Client: A phenylalanine sits beside a methionine on a helix of my target, the Rho-specific inhibitor of transcription termination (YaeO) from Planctobacterium marinum. My binder is a nanobody facing that patch.

The target sequence is: MLSCDLHDYLEIICMFHYEVSITLKNDTDIDGKALDVGLNAERQEVLTLESKSGIEAVLVEQIKLIEVLTPGARFKQVSLV

The starting nanobody is: QVQLQESGGGLVQAGGSLRLSCAASGTSISSYTVGWYRQAPGKERELVAGIASSGLTVYADSVKSRFTISRDNAKNTVYLQMNSLKPEDTAVYYCAAKDRDERYERYWGQGTQVTVSS

Folding the sequences together gives this model.
Amino acid sequence: MLSCDLHDYLEIICMFHYEVSITLKNDTDIDGKALDVGLNAERQEVLTLESKSGIEAVLVEQIKLIEVLTPGARFKQVSLV
Amino acid sequence: QVQLQESGGGLVQAGGSLRLSCAASGTSISSYTVGWYRQAPGKERELVAGIASSGLTVYADSVKSRFTISRDNAKNTVYLQMNSLKPEDTAVYYCAAKDRDERYERYWGQGTQVTVSS
């Protein structure tokens, strides 16, 4: 469950379609362009991104860290743990 | 039912200022993330500025320092103050609001025309 501030950061990242590197709690990484945050069919929060392998949906509760790769972005990373 | 209505557009000379308003009805937008977008003829719609419910603001590089987004929750309205306008700012300006809570639904206004003459 995210705080209001963390959720707002996710919305901003998706509004600008920032390029990000997402580190999951199992320490794997997923890189891509952030597209949107919403709910899957099970009503779980997902971050949708466009990676090299296509469109991926990542459970927000499994994210440990998001690094913003886009030059000039207002912030460089968001920790979700 | 949520509705957004933009106002404040018009014709202005380069270097001038306009203030756009996005008035919401049907719900309080205090918990919404609100963005101003613009679309010039023949171009894709682009985000200009955004404001989160916490007050966090972001701006496109092309409008930084010239435009200011703000919200007045008592009036259920989000504003875009546009200063030092350039002909390149000519576009239809739209506001959009996204509910983060139940369905992540996004609502759009009808748009207001801004024309900046040289």
């Amino acid at each position: 469950m995210l705080s209001c501030d963390l959720h707002d950061y996710l919305e901003i990242i998706c509004m600008f379609h920032y390029e990000v590197s997402i580190t999951l709690k199992n320490d794997t990484d997923i890189d891509g362009k952030a597209l949107d945050v919403g709910l899957n069919a099970e009503r779980q929060e997902v971050l949708t991104l466009e990676s090299k392998s296509g469109i991926e949906a990542v459970l927000v509760e499994q994210i440990k860290l998001i690094e913003v790769l886009t030059p000039g972005a207002r912030f460089k990373q968001v920790s979700l743990v | 039912q949520v509705q957004l209505q933009e106002s404040g557009g018009g014709l202005v000379q380069a270097g001038g200022s306009l203030r756009l308003s996005c008035a919401a009805s049907g719900t309080s937008i205090s918990s919404y993330t609100v963005g101003w977008y613009r679309q010039a003829p023949g171009k894709e719609r682009e985000l200009v500025a955004g404001i989160a419910s916490s007050g966090l603001t972001v701006y496109a590089d092309s409008v930084k320092s010239r435009f200011t987004i703000s919200r007045d929750n008592a009036k259920n309205t989000v504003y875009l103050q546009m200063n030092s306008l350039k002909p390149e700012d000519t576009a239809v300006y739209y506001c959009a609001a996204k509910d983060r809570d139940e369905r992540y639904e996004r609502y759009w206004g009808q748009g207001t025309q801004v024309t900046v003459s040289s």

Consultant: Every structure and binding effect I describe is predicted by computation, not measured. Numbering is sequential along each chain, with no antibody scheme. Each variant is compared with the current lead, initially your starting nanobody.

Client: What does Y104T do in the binder's CDR3?

Consultant: It is predicted to destabilize the complex. Tyr104 hydrogen-bonds to the target's His7 and Glu45 and lies against the strand from Val37 to Leu39. Threonine probably cannot span that surface, though this variant has no reliable modelled pose.

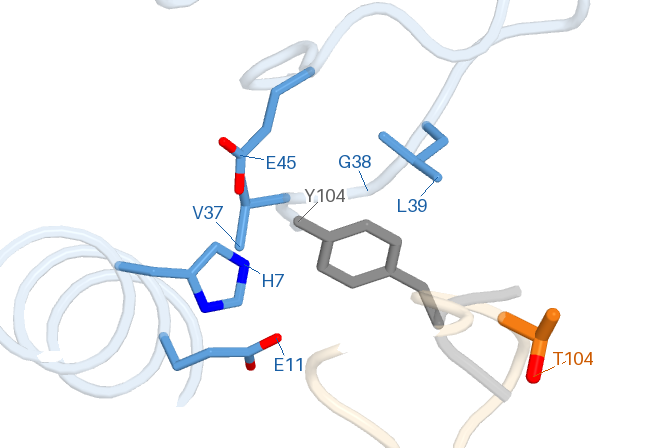
Y104T near target His7, Val37, Leu39 and Glu45, with the old side chain gray, the new one orange and target residues blue. Throughout, dashed lines are the polar contacts of just the one model drawn; the text follows the consensus of the predictions, so the two can differ.

Client: And S53P, in CDR2?

Consultant: Predicted stability is about the same. Ser53 hydrogen-bonds to the target's Asp8, which proline only grazes, so that bond seems dispensable here. The lead stays.

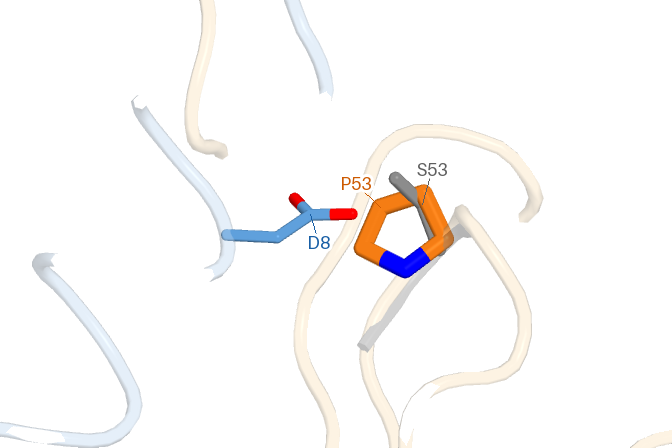
S53P beside target Asp8.

Client: How does K98V fare in CDR3?

Consultant: The prediction is a destabilized complex. Lys98 forms salt bridges with the target's Glu11 and Asp36 and hydrogen-bonds to its Val37 backbone. Valine has neither the charge nor the reach for this, a likely explanation, although its pose is uncertain.

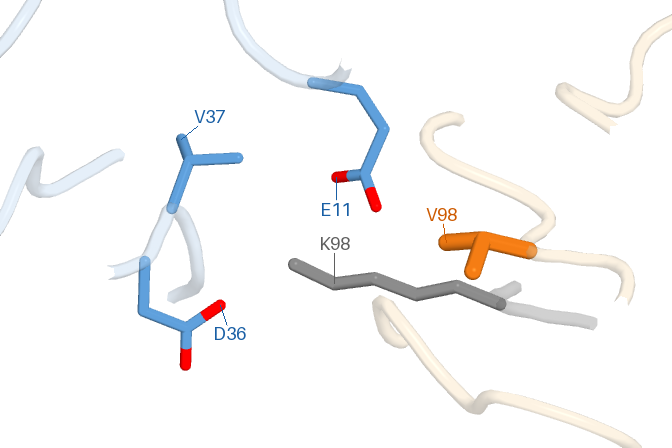
K98V with target Glu11, Asp36 and Val37.

Client: What about R106Q, further along that loop?

Consultant: This mutation is also predicted to destabilize the complex. Arg106 pairs with the target's Asp36, and neutral glutamine cannot form a salt bridge. That may be the cost, but no dependable pose shows it.

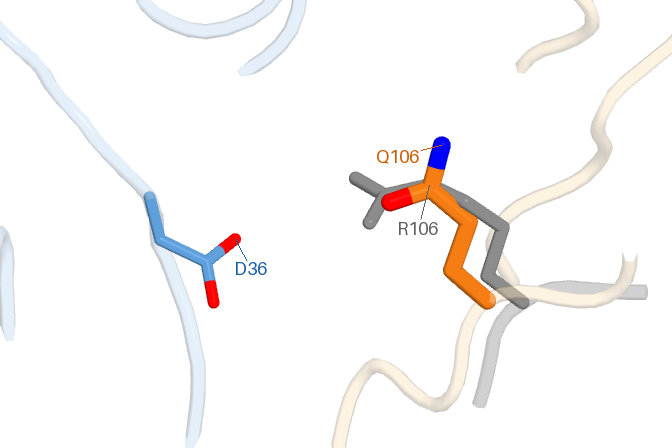
R106Q near target Asp36.

Client: Does V58P change anything in CDR2?

Consultant: It leaves predicted stability essentially unchanged. Proline, a nonpolar residue close to valine in size, rests on the target's Ile12 and Phe16 as Val58 does. It isn't carried forward.

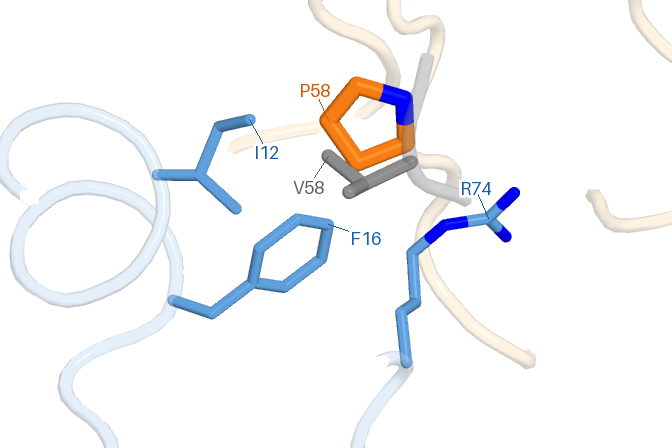
V58P with target Ile12, Phe16 and Arg74.

Client: And V34A, in CDR1?

Consultant: The complex is predicted to be about as stable as before, so Val34 stays. It only brushes the target's Met15, leaving little contact to lose. Alanine's placement is uncertain.

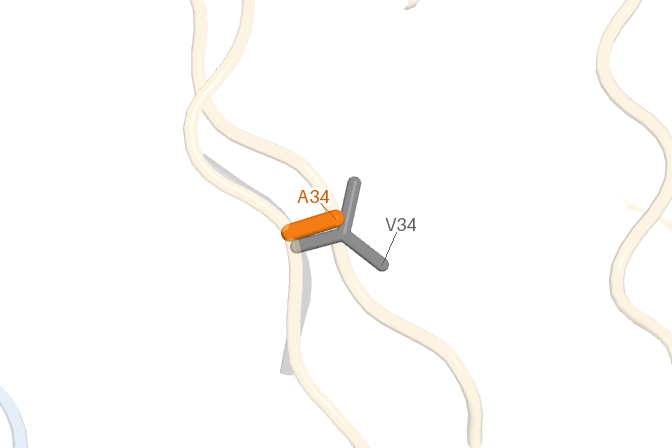
V34A, with no target residue close enough to draw.

Client: What happens with K98R?

Consultant: Arginine is predicted to destabilize the complex. It keeps the positive charge, but its broad tip may not fit where lysine meets the target's Glu11, Asp36 and Val37. Without a trustworthy pose that is an inference, though charge alone appears insufficient.

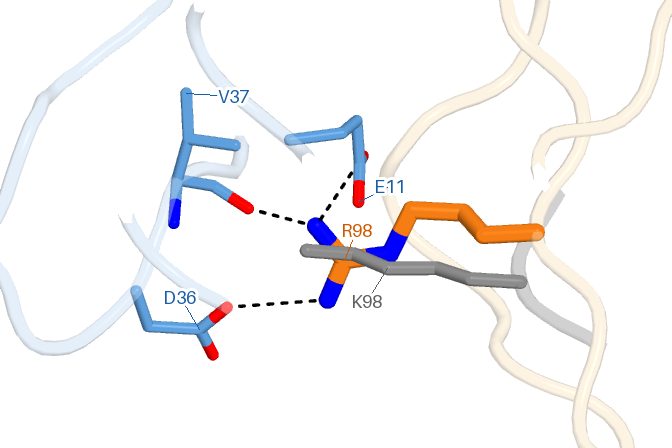
K98R with target Glu11, Asp36 and Val37.

Client: How about V58A?

Consultant: It is predicted to stabilize the complex greatly, and becomes the current lead. Where valine touches the target's Ile12 and Phe16, alanine touches Phe16 and Arg74. The binder's Ala52 now packs against Ile12, and its framework Lys64 hydrogen-bonds to the backbone of target Gly72. A side chain smaller than valine or proline may let CDR2 settle closer.

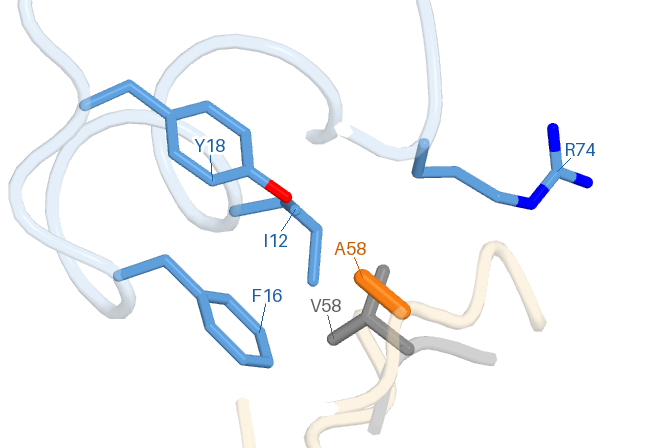
V58A among target Ile12, Phe16, Tyr18 and Arg74.

Client: What does Y104H do on that background?

Consultant: The model predicts that it destabilizes the complex. In the current lead, Tyr104 sits differently, hydrogen-bonding through its backbone to the target's Asp36. Histidine keeps that bond and packs against Asp36, but the binder's Arg106 loses its salt bridge there. Perhaps the larger tyrosine ring helps position the loop.

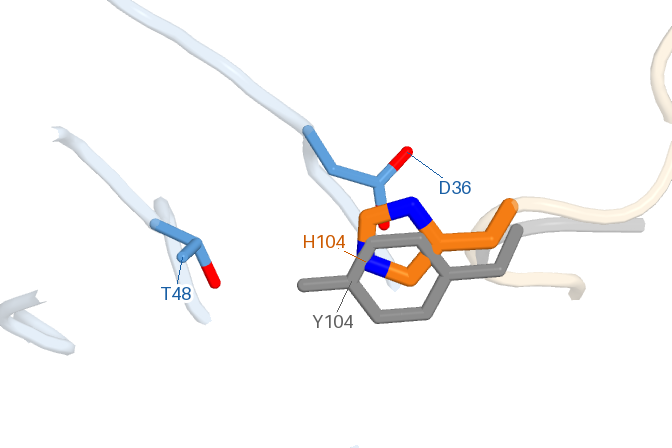
Y104H near target Asp36 and Thr48.

Client: And R103E, next door?

Consultant: Reversing this charge is predicted to destabilize the complex. Arg103 lies along the target's Val37 and Gly38, whereas glutamate pairs with target Arg43. The binder's Thr57 also gains a hydrogen bond to target Arg74. These additions apparently don't make up for the lost strand packing.

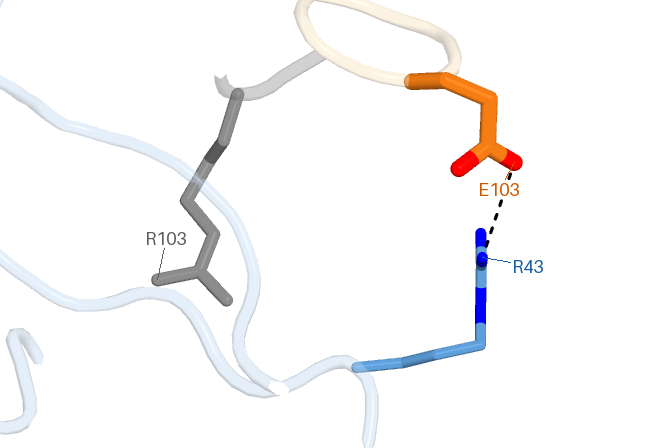
R103E near target Arg43, with the old binder laid onto the new pose.

Client: What is the outcome for Y104S?

Consultant: Serine is predicted to destabilize the complex. The backbone bond to the target's Asp36 goes, leaving only glancing contact with Asp36, Val37 and Gly38. The binder's Arg100 and Arg106 lose their salt bridges to target Asp8 and Asp36. Again, a smaller residue seems to support CDR3 less well.

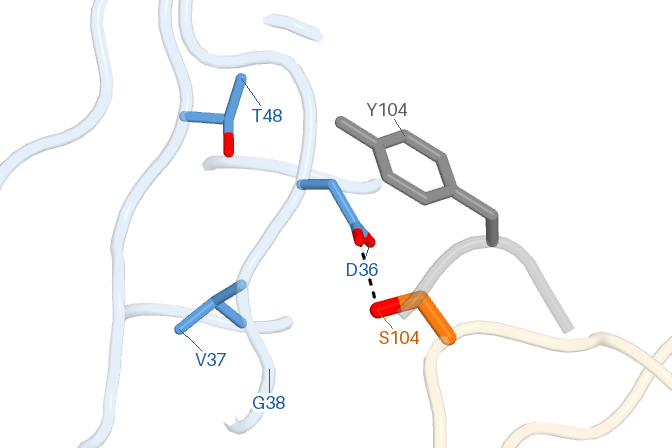
Y104S with target Asp36, Val37, Gly38 and Thr48.

Client: What about D101Y, also in CDR3?

Consultant: This variant is predicted to stabilize the complex and takes over as the current lead, retaining Ala58. Like aspartate, tyrosine packs against the target's Leu39 and pairs with it backbone to backbone. The binder's Arg103 now reaches Leu39 too. An aromatic ring plausibly suits leucine better than a carboxylate does. The gain comes even though the binder's Arg100 and Arg106 lose their salt bridges, so those are not essential.

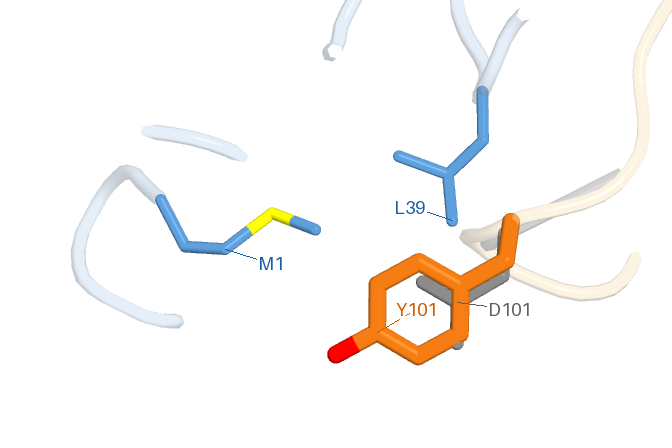
D101Y with target Met1 and Leu39.

Client: How does R103K compare?

Consultant: A destabilized complex is predicted. Arg103 now packs against the target's Gly38 and Leu39 and hydrogen-bonds to Thr48, while lysine keeps only the Gly38 contact. Arginine's length and flat tip probably matter beyond its charge.

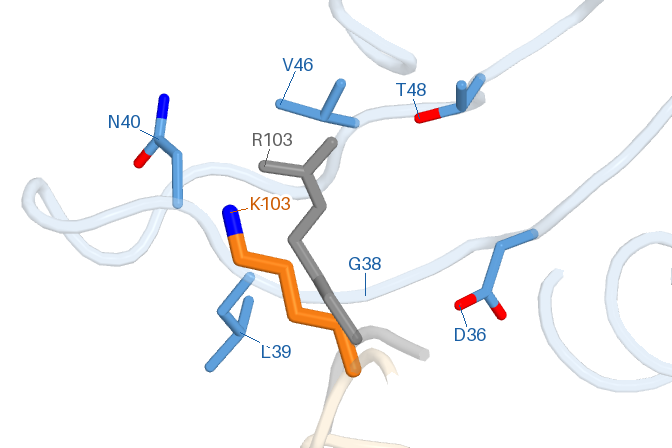
R103K near target Gly38, Leu39 and Thr48.

Client: And G35L, in CDR1?

Consultant: It is predicted to destabilize the complex severely. Gly35 scarcely meets the target's Met15. Leucine packs against it, but the binder shifts: Thr33 leaves Met15, and Thr57 and Ala58 leave target Arg74. New contacts from binder Ala58 to target Tyr18 and binder Arg100 to target Asp8 don't compensate. Leucine seems to act as a wedge.

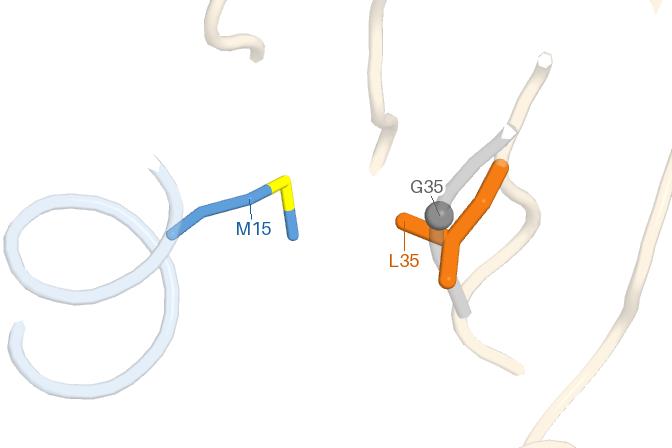
G35L beside target Met15.

Client: What does R100N do in CDR3?

Consultant: The mutation is predicted to destabilize the complex. Arg100 lies against the target's Cys4 and His7, with a backbone hydrogen bond to His7. Asparagine merely skims target Asp8 and Glu11, and the binder's Lys64 and Arg103 lose their bonds to Gly72 and Thr48. A long side chain may help brace the binder against the helix.

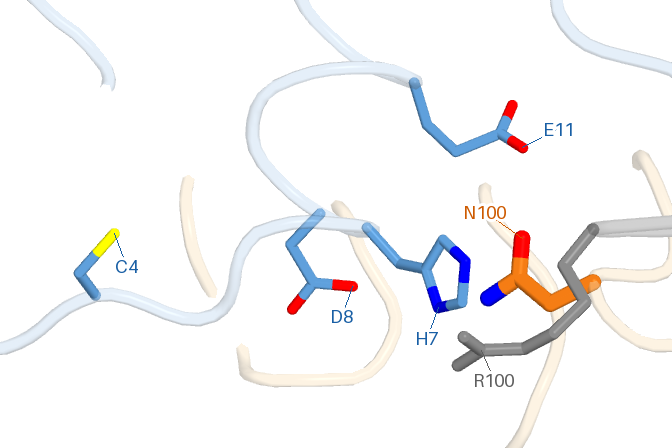
R100N with target Cys4, His7, Asp8 and Glu11.

Client: What about S54A, in CDR2?

Consultant: Alanine is predicted to stabilize the complex, so it joins Ala58 and Tyr101 in the current lead. It gives up serine's side-chain bond to the target's Asp8, keeps the backbone bond and packs against Cys4. Target Glu11 loses its salt bridge with the binder's Lys98 but gains hydrogen bonds from Thr33 and the Ser53 backbone, plus packing from Ala52. Binder Arg100 leaves Cys4. The methyl group may seat the loop better on the helix.

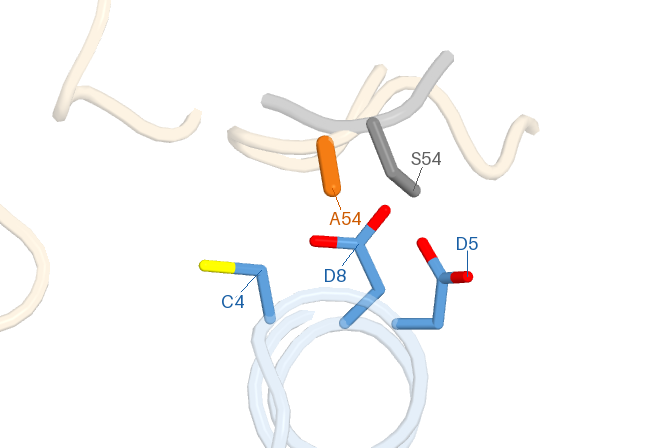
S54A with target Cys4, Asp5 and Asp8.

Client: And A54I?

Consultant: Isoleucine is predicted to destabilize the complex. It keeps alanine's contact with the target's Cys4 and backbone bond to Asp8, and adds packing on Asp5 and Asp8. The contacts alone don't explain this, but covering carboxylates with a bulky nonpolar group may be costly.

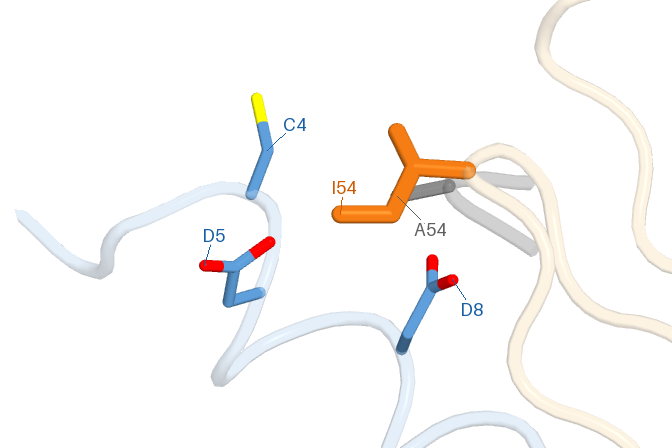
A54I with target Cys4, Asp5 and Asp8.

Client: How does A54P fare?

Consultant: The prediction is a strongly destabilized complex. Proline has no backbone NH to offer the target's Asp8, the likely cause, and hardly touches Asp5 or Asp8. The binder's Ser53 loses its backbone bond to Asp8, and Thr33 and Ala52 lose their hold on target Glu11. Binder Lys98 and Arg100 regain salt bridges, and Arg100 a backbone bond to target His7, without rescuing the variant.

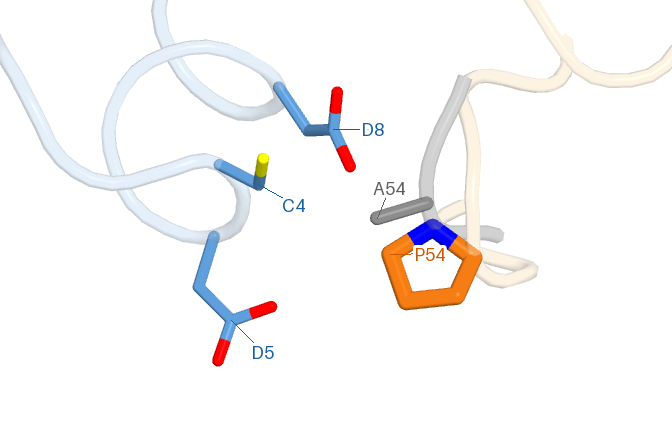
A54P with target Cys4, Asp5 and Asp8.

Client: Which design is best overall?

Consultant: The one carrying V58A, D101Y and S54A. Its complex is predicted to be far more stable than the starting one, and its interface is modelled with confidence.

Its sequence is: QVQLQESGGGLVQAGGSLRLSCAASGTSISSYTVGWYRQAPGKERELVAGIASAGLTAYADSVKSRFTISRDNAKNTVYLQMNSLKPEDTAVYYCAAKDRYERYERYWGQGTQVTVSS

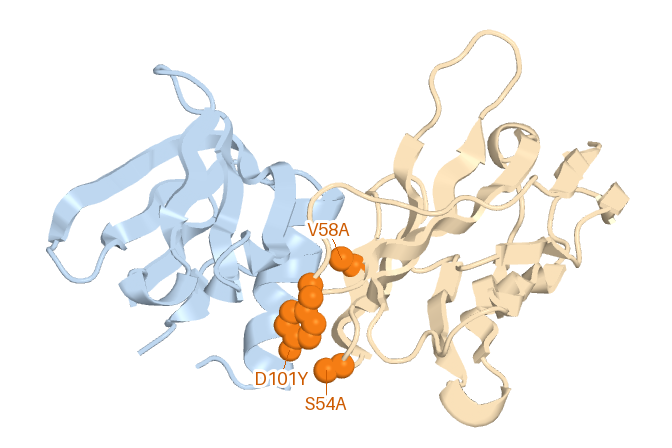
The final complex, with the target pale blue, the binder pale orange and side chains that differ from the start as orange spheres.

Client: So what does this target want from a binder?

Consultant: The predictions favor a close fit along its helix. Target Asp8 takes backbone hydrogen bonds from binder positions 53 to 56, and Glu11 is held by Thr33 and Ser53. The nonpolar patch of Ile12, Met15 and Phe16 is covered by the binder's Thr33, Leu47, Ala52, Leu56 and Ala58. Small residues do best at binder positions 54 and 58, both alanine, and at 35, glycine.

In CDR3, they favor longer side chains: Lys98 for target Asp36 and the Val37 backbone, Arg100 against His7, Tyr101 against Leu39, Arg103 reaching Thr48, and Tyr104 beside Asp36.

They disfavor bulk at binder position 35, isoleucine or proline at 54, smaller residues at 100 and 104, and swapping lysine and arginine at 98 or 103. Glutamine at 106 also fares worse in the starting design. Extra salt bridges alone do not signal a gain in predicted stability, and the fit of the loops seems to matter more.